# Reading a minibinder interface: ribosomal RNA methyltransferase H 1

Target sequence: MKIYIIAVGKIKENYISDGIVFYLKKLRPYCEIEIKEVEEEKAPQNLSEKEKEEILRKEGERILSKIKKGSFVVSLAIEGKEIDSYKFSQFIKATFQSGYREMTFVIGGSLGLWENIKKQSHLNLSFSKMTFPHQLMRLILLEQLYLAFDGKNHL

Starting binder sequence: DDDDDDDDEMTEEEIRAFLRVLRILLRVFRGEGDLEKFYEAFFKLAKDFGLKNPRLAESLFDEVMNE

Co-folded model of the target and the binder:
């Protein structure tokens, strides 16, 4: 089974990239994971709502260009359905059992995620009611995927 | 002083998020056998979360290490 992670922006902190590498190694026996980074737009400090929407659209179009047809698409967003590790594990298993061969997780940048991406996604999920520093979402997602496959959330 | 309280500006939600990530990082660096890197990661994480109170930071660190 194949999992794509499309994320806006680069990882700039070594402690985060070290965590990502750690979980990619732990996940290797279970699935193929490919992380695709798209360019993050620069945001001025006094950002208008119109400027914010234009930035989100540009980032969203880059994300759309990376999504393969037939993939089950999950957006990670604070306003998405809140899910615990057990239900996340059940969701992963059910999605692949239903015949999907690929899942794609989408993670926005510092301004969030374009509404059109969230509307086109099969599911919008939230792992926390508050916003993490956006670079941490990749680490958190990989940790949750590991818990799902490692069997700590079996049953 | 009276208290080191809330001018440190971490809400209950922010504390939970910080601890969640700190536990993830402990698992990572304990699994690699490199707790020195965990210390470095803790300070960088605290900076990224805007945690300014060193007493609160130390308390949260101790909580994770004693689990």
């Amino acid at each position: 089974m194949k999992i794509y992670i499309i994320a806006v922006g680069k990882i700039k902190e070594n402690y985060i990239s070290d965590g990502i590498v750690f979980y990619l190694k732990k996940l290797r026996p279970y699935c193929e994971i490919e992380i695709k980074e798209v360019e993050e737009e620069k945001a001025p400090q006094n950002l208008s709502e119109k400027e914010k929407e234009e930035i989100l659209r540009k980032e969203g179009e880059r994300i759309l260009s990376k999504i393969k047809k037939g993939s089950f698409v999950v957006s990670l967003a604070i306003e998405g359905k809140e899910i615990d590790s057990y239900k996340f594990s059940q969701f992963i298993k059910a999605t692949f059992q239903s015949g999907y061969r690929e899942m794609t997780f989408v993670i926005g940048g510092s301004l969030g995620l374009w509404e059109n991406i969230k509307k086109q996604s099969h599911l919008n999920l939230s792992f926390s009611k508050m916003t993490f520093p956006h670079q941490l979402m990749r680490l958190i997602l990989l940790e949750q995927l590991y818990l799902a496959f490692d069997g700590k959330n079996h049953l | 002083d009276d208290d080191d309280d809330d001018d440190d500006e971490m809400t209950e939600e922010e504390i939970r998020a910080f601890l969640r990530v700190l536990r993830i990082l402990l698992r990572v660096f304990r699994g690699e056998g490199d707790l020195e890197k965990f210390y470095e990661a803790f300070f960088k994480l605290a900076k990224d979360f805007g945690l300014k109170n060193p007493r609160l930071a130390e308390s949260l660190f101790d909580e994770v290490m004693n689990e």

The target was ribosomal RNA large subunit methyltransferase H 1 from Thermoanaerobacter pseudethanolicus, and the binder was a 67-residue minibinder. All structures and binding outcomes below were estimated by computation, and none has been measured.

The site combined a helical stretch bearing target Y15, D18, G19, F22 and Y23 with a loop bearing F127, M130, F132 and P133, which led into helical L136, L139, I140 and E143. The binder's second helix ran across both regions, while its third helix met target Y15, F132, P133 and L136. Each variant was made from, and compared with, the best design so far, called the incumbent. Swaps always refer to binder residues.

## 1. E13M/V21L

E13M/V21L in the binder weakened predicted binding. Both positions lay on the second helix. Binder E13 had only grazed target K129 and M130, whereas methionine packed against K129. Leucine at 21 kept valine's contacts with target F132 and L136 and added I140. The extra packing did not explain the decline, and neither swap could be blamed individually. The starting design remained the incumbent.

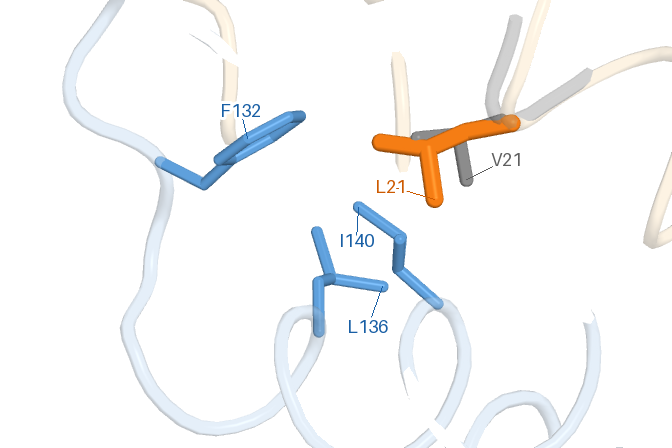
V21L beside target F132, L136 and I140, with the old side chain in gray, the new one in orange and target residues in blue. Each close-up shows one of several predicted models, with close polar atoms joined by dashes; the description keeps to bonds found in a majority of the models.

## 2. L25T/R27P

Computationally, the binder carrying L25T/R27P bound far less well than the incumbent. Binder L25 had packed against target Y15, and R27 had brushed target F22 and Y23. The variant could not be placed reliably on the target, so its contacts were unknown. Proline lacks the backbone hydrogen that a helix needs, and threonine is smaller and more polar than leucine, so either could have undermined the second helix's fit.

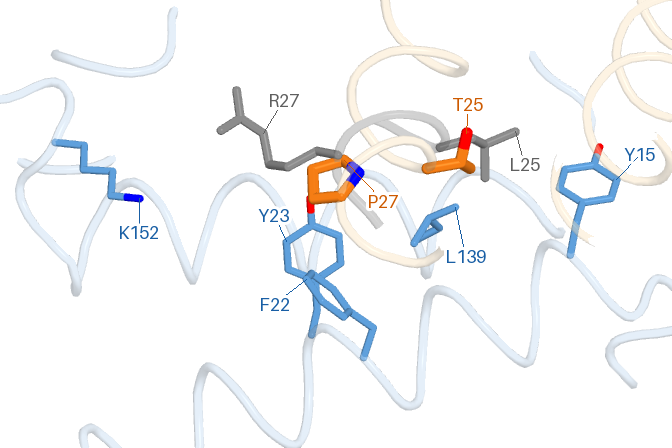
L25T and R27P with target Y15, F22, Y23 and L139.

## 3. R27W/L45I

R27W/L45I appeared highly detrimental to predicted binding. Tryptophan turned the marginal contact at 27 into packing on target F22, Y23 and K26, and isoleucine at 45, on the third helix, still met target Y15. Elsewhere, binder I24 and L25 gained contacts, but A17 lost target M130. The bulky ring or the β-branched isoleucine may have shifted how the helices sat, although the contacts hardly accounted for so large a drop.

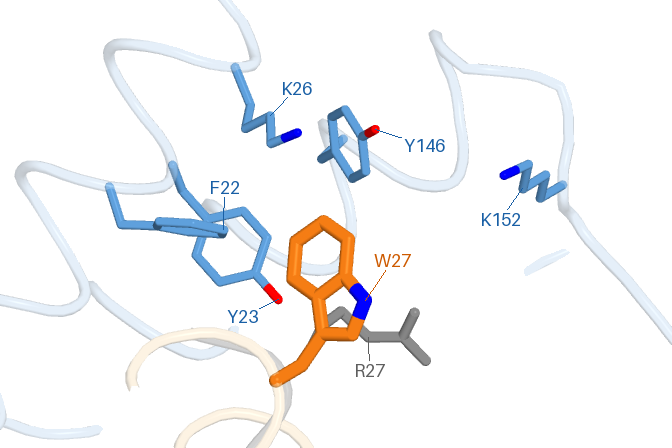
R27W with target F22, Y23 and K26.

## 4. F29Y/D48L

When F29Y/D48L was introduced, predicted binding improved. Binder F29, on the second helix, had packed against target D18. Tyrosine kept that contact, hydrogen-bonded to D18 and also packed on target Y15, a natural use of its added hydroxyl and aromatic ring.

On the third helix, binder D48 had hydrogen-bonded to target Y15 but sat near the like charge of target E13. Leucine gave up both interactions and packed on the nonpolar target residues P133 and L136, while binder F49 lost P133. Either swap could have supplied the gain. Both were carried forward in the new incumbent.

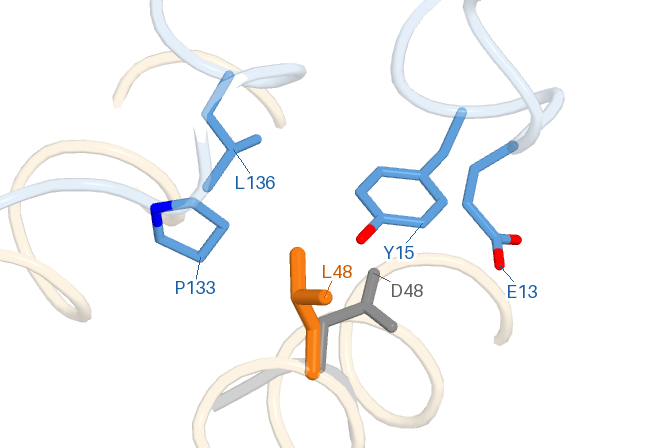
D48L with target E13, Y15, P133 and L136.

## 5. E32T/L45F

With E32T/L45F included, the binder was expected to underperform the incumbent. Binder E32 had rested against target F22, and the shorter threonine made no lasting contact. Phenylalanine at 45 kept leucine's partners, target Y15 and L136, but binder V21 and F49 both lost L136. The larger ring may have crowded its neighbors away, though the lost F22 contact was an equally possible cause.

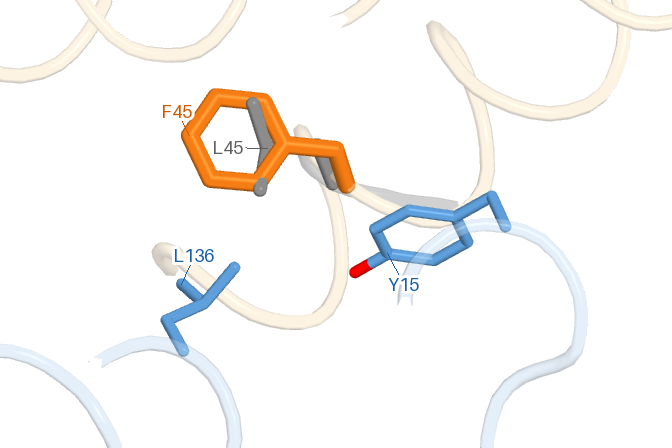
L45F with target Y15 and L136.

## 6. E32L

Following E32L, the binder was predicted to bind more strongly. Leucine packed against target F22, as glutamate had, and binder F49 regained target P133. The partner at 32 was thus unchanged, but the chemistry differed: a nonpolar side chain probably suited the aromatic ring better than a carboxylate, which is costly to shield from water. This single swap earned the credit and joined F29Y/D48L in the incumbent.

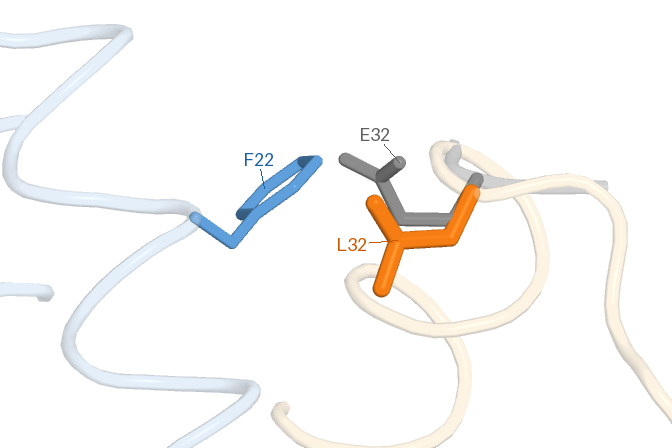
E32L with target F22.

## 7. R20F

R20F in the binder left predicted binding about where it was. Arginine, on the second helix, had hydrogen-bonded to the backbone of target F127. Phenylalanine instead packed against target F132 and I140. Exchanging a polar interaction for a nonpolar one brought no net advantage, and the incumbent kept R20.

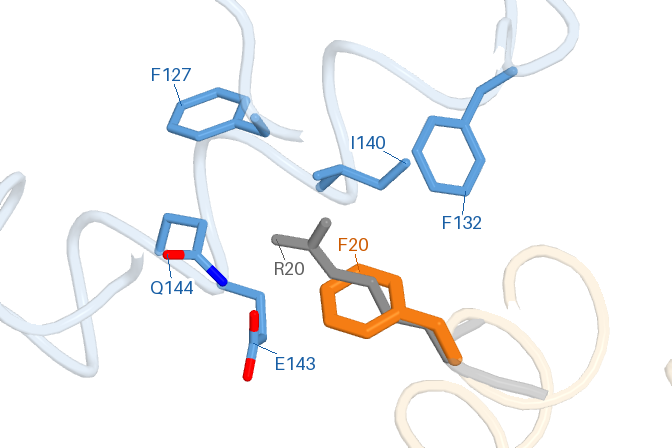
R20F with target F127, F132 and I140.

## 8. R16E/F49M

In the calculations, the binder carrying R16E/F49M bound comparably to the incumbent. Binder position 16 had no consistent target contact with either charge. At 49, on the third helix, methionine retained target L136 and exchanged P133 for F132. A flexible nonpolar chain seemed able to stand in for the ring on this hydrophobic patch, but neither swap was adopted.

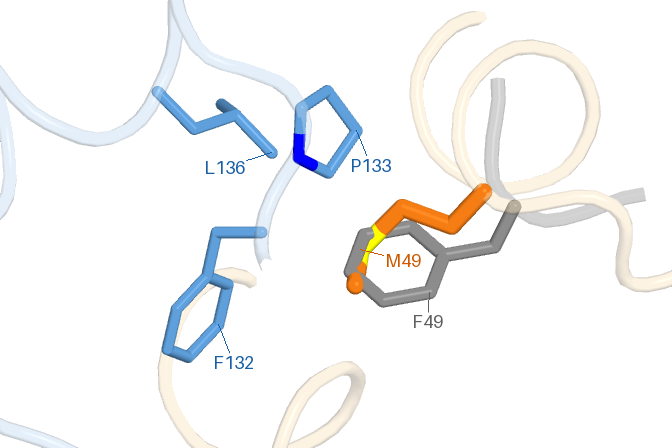
F49M with target F132, P133 and L136.

## 9. R27V/L48M

R27V/L48M appeared inconsequential for predicted binding. Binder R27 had only skimmed target F22, Y23 and E143, while valine packed on F22. Methionine at 48 reproduced leucine's contacts with target P133 and L136, as might be expected of a similarly sized nonpolar residue. The incumbent stood.

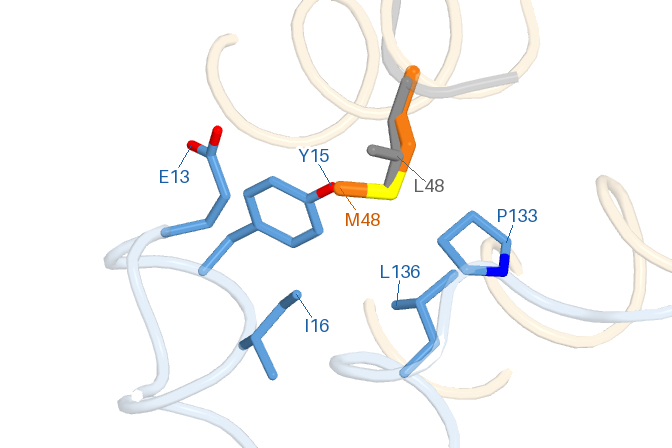
L48M with target Y15, P133 and L136.

## 10. L48E

When L48E was introduced, modelled binding was essentially unchanged. Glutamate kept target P133 but lost L136. Binder L45 also lost L136 and F49 lost P133, while binder K44 formed a salt bridge with target E13 that may have compensated.

Position 48 therefore tolerated an acid, which cautioned against attributing the gain in variant 4 simply to the removal of negative charge. Leucine was retained.

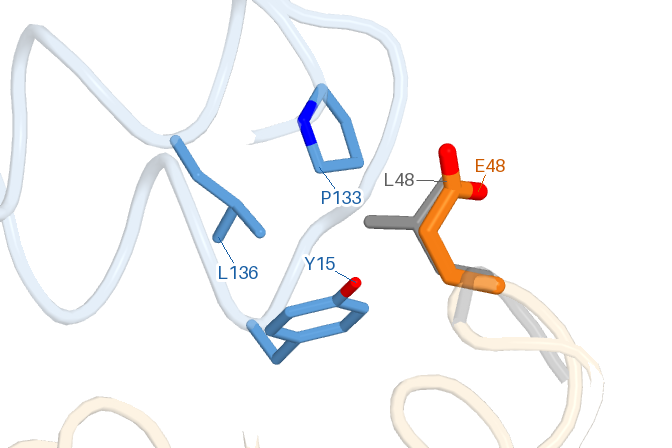
L48E with target Y15, P133 and L136.

## 11. E13S/Y29H

Carrying E13S/Y29H, the binder was predicted to fall short of the incumbent. Binder position 13 remained peripheral, with serine just brushing target M130. Histidine at 29 held no stable contact, forfeiting tyrosine's packing on target Y15 and D18 and its hydrogen bond to D18. Binder I24 picked up target I140. The shorter reach of histidine was the likelier cause of the decline, although the pair was never separated.

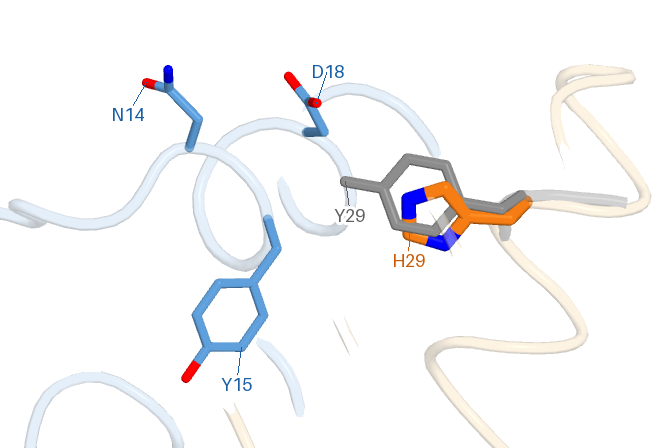
Y29H with target N14, Y15 and D18.

## 12. L25F/A41R

Following L25F/A41R, computed binding was much weaker. Binder L25 and A41 had both packed against target Y15, from the second and third helices respectively. No dependable bound arrangement emerged for the variant. Enlarging two side chains around the same tyrosine, and giving one a charge, plausibly left too little room for it.

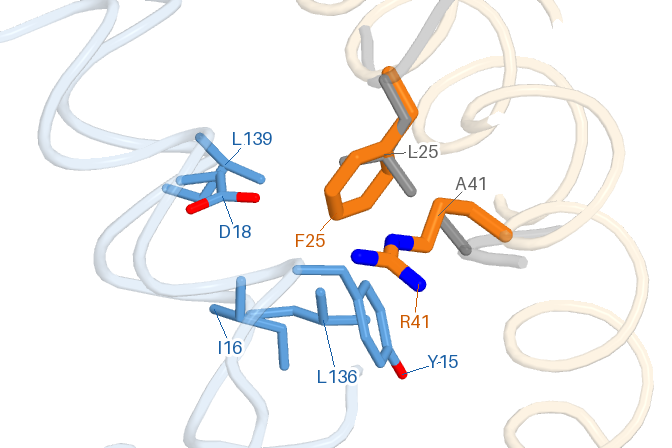
L25F and A41R with target Y15, I16, D18, L136 and L139.

## 13. L25A/A41G

L25A/A41G in the binder sharply weakened predicted binding. Alanine at 25 no longer reached target Y15, and glycine at 41 scarcely met it. Binder F49 lost target P133, and a new salt bridge between binder K44 and target E13 did not rescue the variant. Glycine may also have loosened the third helix. Since both enlarging and shrinking this pair fared badly, the fit around target Y15 seemed to depend closely on size.

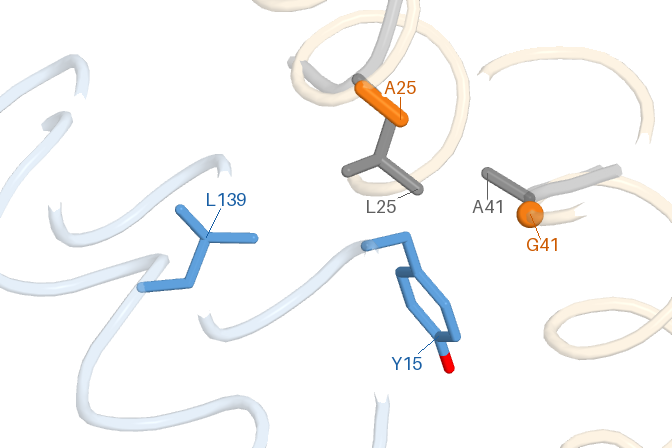
L25A and A41G with target Y15 and L139.

## 14. V28I

Computationally, the binder carrying V28I bound less favorably than the incumbent. Valine, on the second helix, had packed against target G19, F22 and Y23. Isoleucine kept all of these and added target L139. A glycine leaves a shallow hollow on a helix surface, and valine may already have filled it, so that one more carbon strained the fit. The swap was made alone, so the penalty belonged to it.

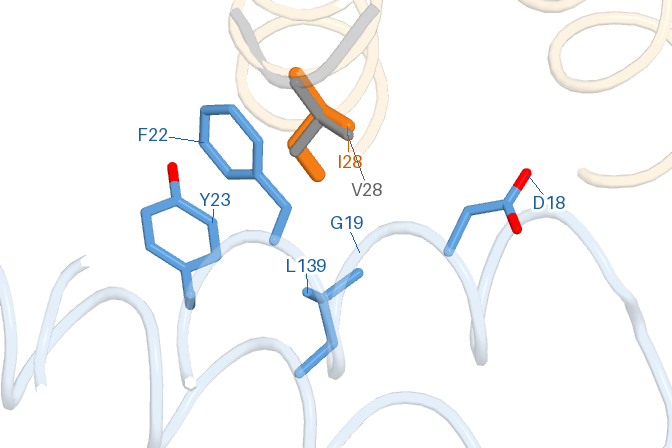
V28I with target G19, F22, Y23 and L139.

## 15. L32I

L32I appeared to make little difference to predicted binding. Isoleucine touched target F22 only lightly where leucine had packed against it. This suggested that the benefit of E32L owed at least as much to replacing the charged group with a sizable nonpolar one as to exact packing. The incumbent kept leucine.

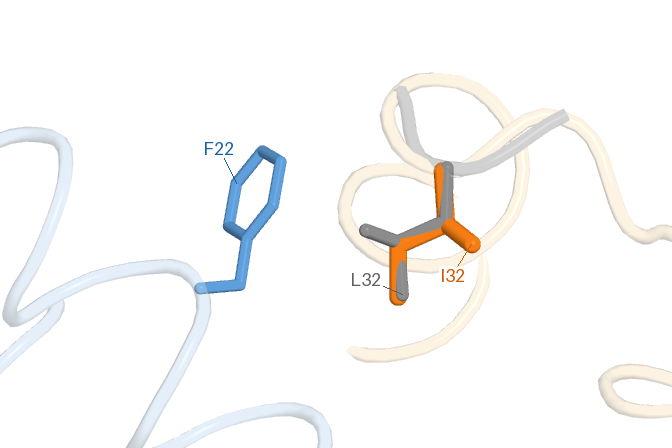
L32I with target F22.

## 16. R20A/L48F

When R20A/L48F was introduced, predicted binding weakened. Alanine at 20 lost the hydrogen bond to the backbone of target F127 and made no replacement contact. Phenylalanine at 48 packed on target P133 and L136, as leucine had, but neighboring binder F49 lost P133. From this variant alone, either the missing bond or the added bulk could have been responsible.

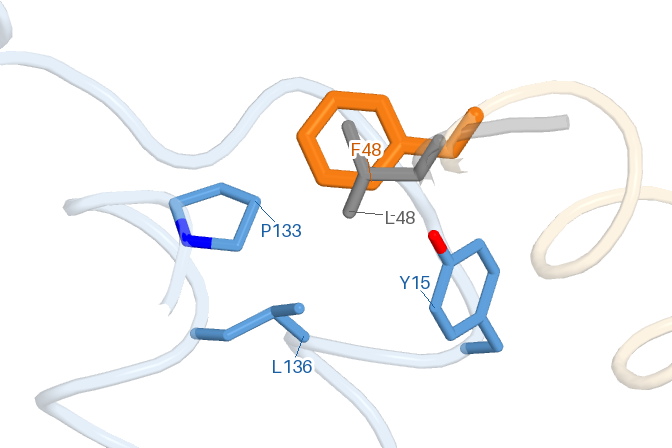
L48F with target Y15, P133 and L136.

## 17. R20A

With only R20A included, the binder was expected to track the incumbent closely. The hydrogen bond to target F127 again disappeared, so it seemed to contribute little, perhaps because water could satisfy the same groups. This pointed to L48F as the liability in variant 16, at least alongside R20A. Position 48 had accepted leucine, methionine and glutamate, and a rigid ring was probably harder to accommodate. The incumbent was unchanged.

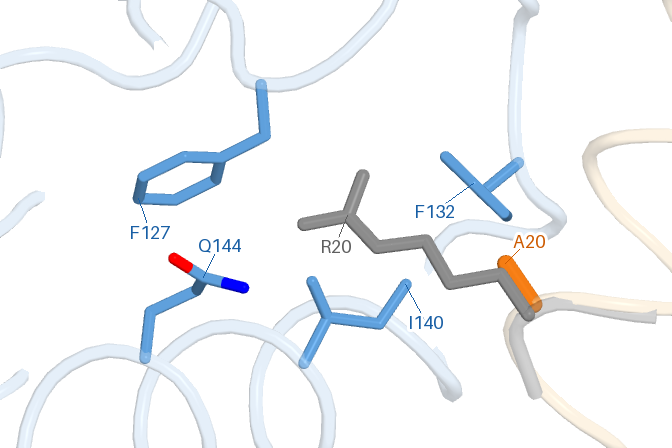
R20A with target F127, F132, I140 and Q144.

## 18. A17L/F49R

Following A17L/F49R, the binder was modelled as binding more weakly. Binder A17, on the second helix, had sat against target M130 and F132, but leucine retained only F132. Arginine at 49 met target F132 instead of P133 and L136, and binder L45 and L48 both lost L136. Extra bulk at 17 may have held the helix off the loop, or the charge at 49 may have disrupted the hydrophobic cluster.

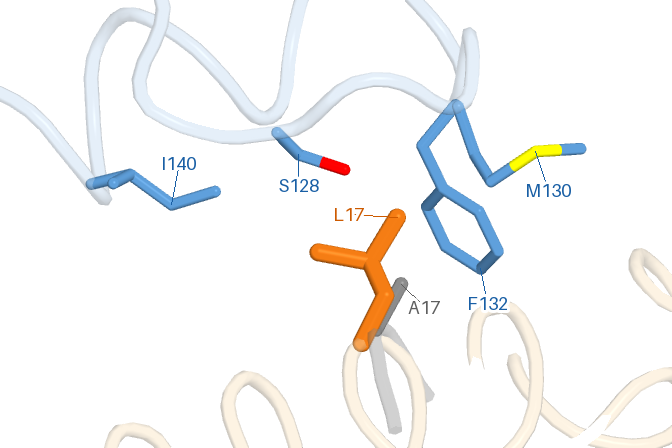
A17L with target S128, M130, F132 and I140.

## 19. L25Q/K44Y

L25Q/K44Y in the binder reduced predicted binding. Glutamine at 25 still packed on target Y15 and added a hydrogen bond to its backbone. Tyrosine at 44, on the third helix, packed on Y15 as lysine had, and binder F49 exchanged target P133 for M130. The new bond may not have repaid the cost of putting a polar amide in leucine's place, but K44Y could also have contributed. Neither swap was kept.

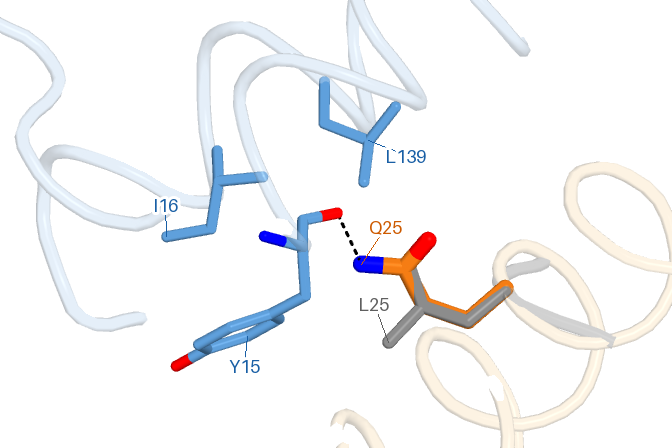
L25Q with target Y15, I16 and L139.

## What this target wants from a binder

The best design carried F29Y/E32L/D48L. It had a confidently modelled interface and was predicted to bind better than the starting design.

Final binder sequence: DDDDDDDDEMTEEEIRAFLRVLRILLRVYRGLGDLEKFYEAFFKLAKLFGLKNPRLAESLFDEVMNE

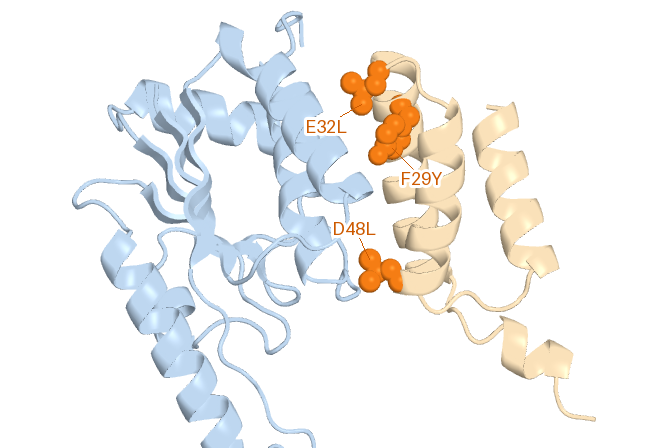
The whole final complex, with the target in pale blue, the binder in pale orange and the side chains that differ from the start as orange spheres.

The predictions favored a closely fitted, mostly nonpolar surface. Target Y15 was surrounded by binder L25, Y29, A41, K44 and L45. Leucine at 25 and 45 and alanine at 41 were the safest choices, since every variant that changed them fared worse, although always with a second swap present. Tyrosine at 29 offered both packing and a hydrogen bond to target D18. Beside target F22, the models preferred valine at 28 and leucine or isoleucine at 32.

Around target M130, F132, P133 and L136, the favored arrangement was a small A17 and V21, with phenylalanine or methionine at 49 and a non-aromatic residue such as leucine at 48. Binder E14 and I24 also made contacts but were never varied, while position 20 accepted very different side chains.

The predictions argued against extra bulk at 28 and probably 48 and, less specifically, against resizing the residues around target Y15, placing proline in the second helix or putting a charge at 49. Added contacts alone were a poor guide, and side chains that matched the available space and its polarity generally fared best.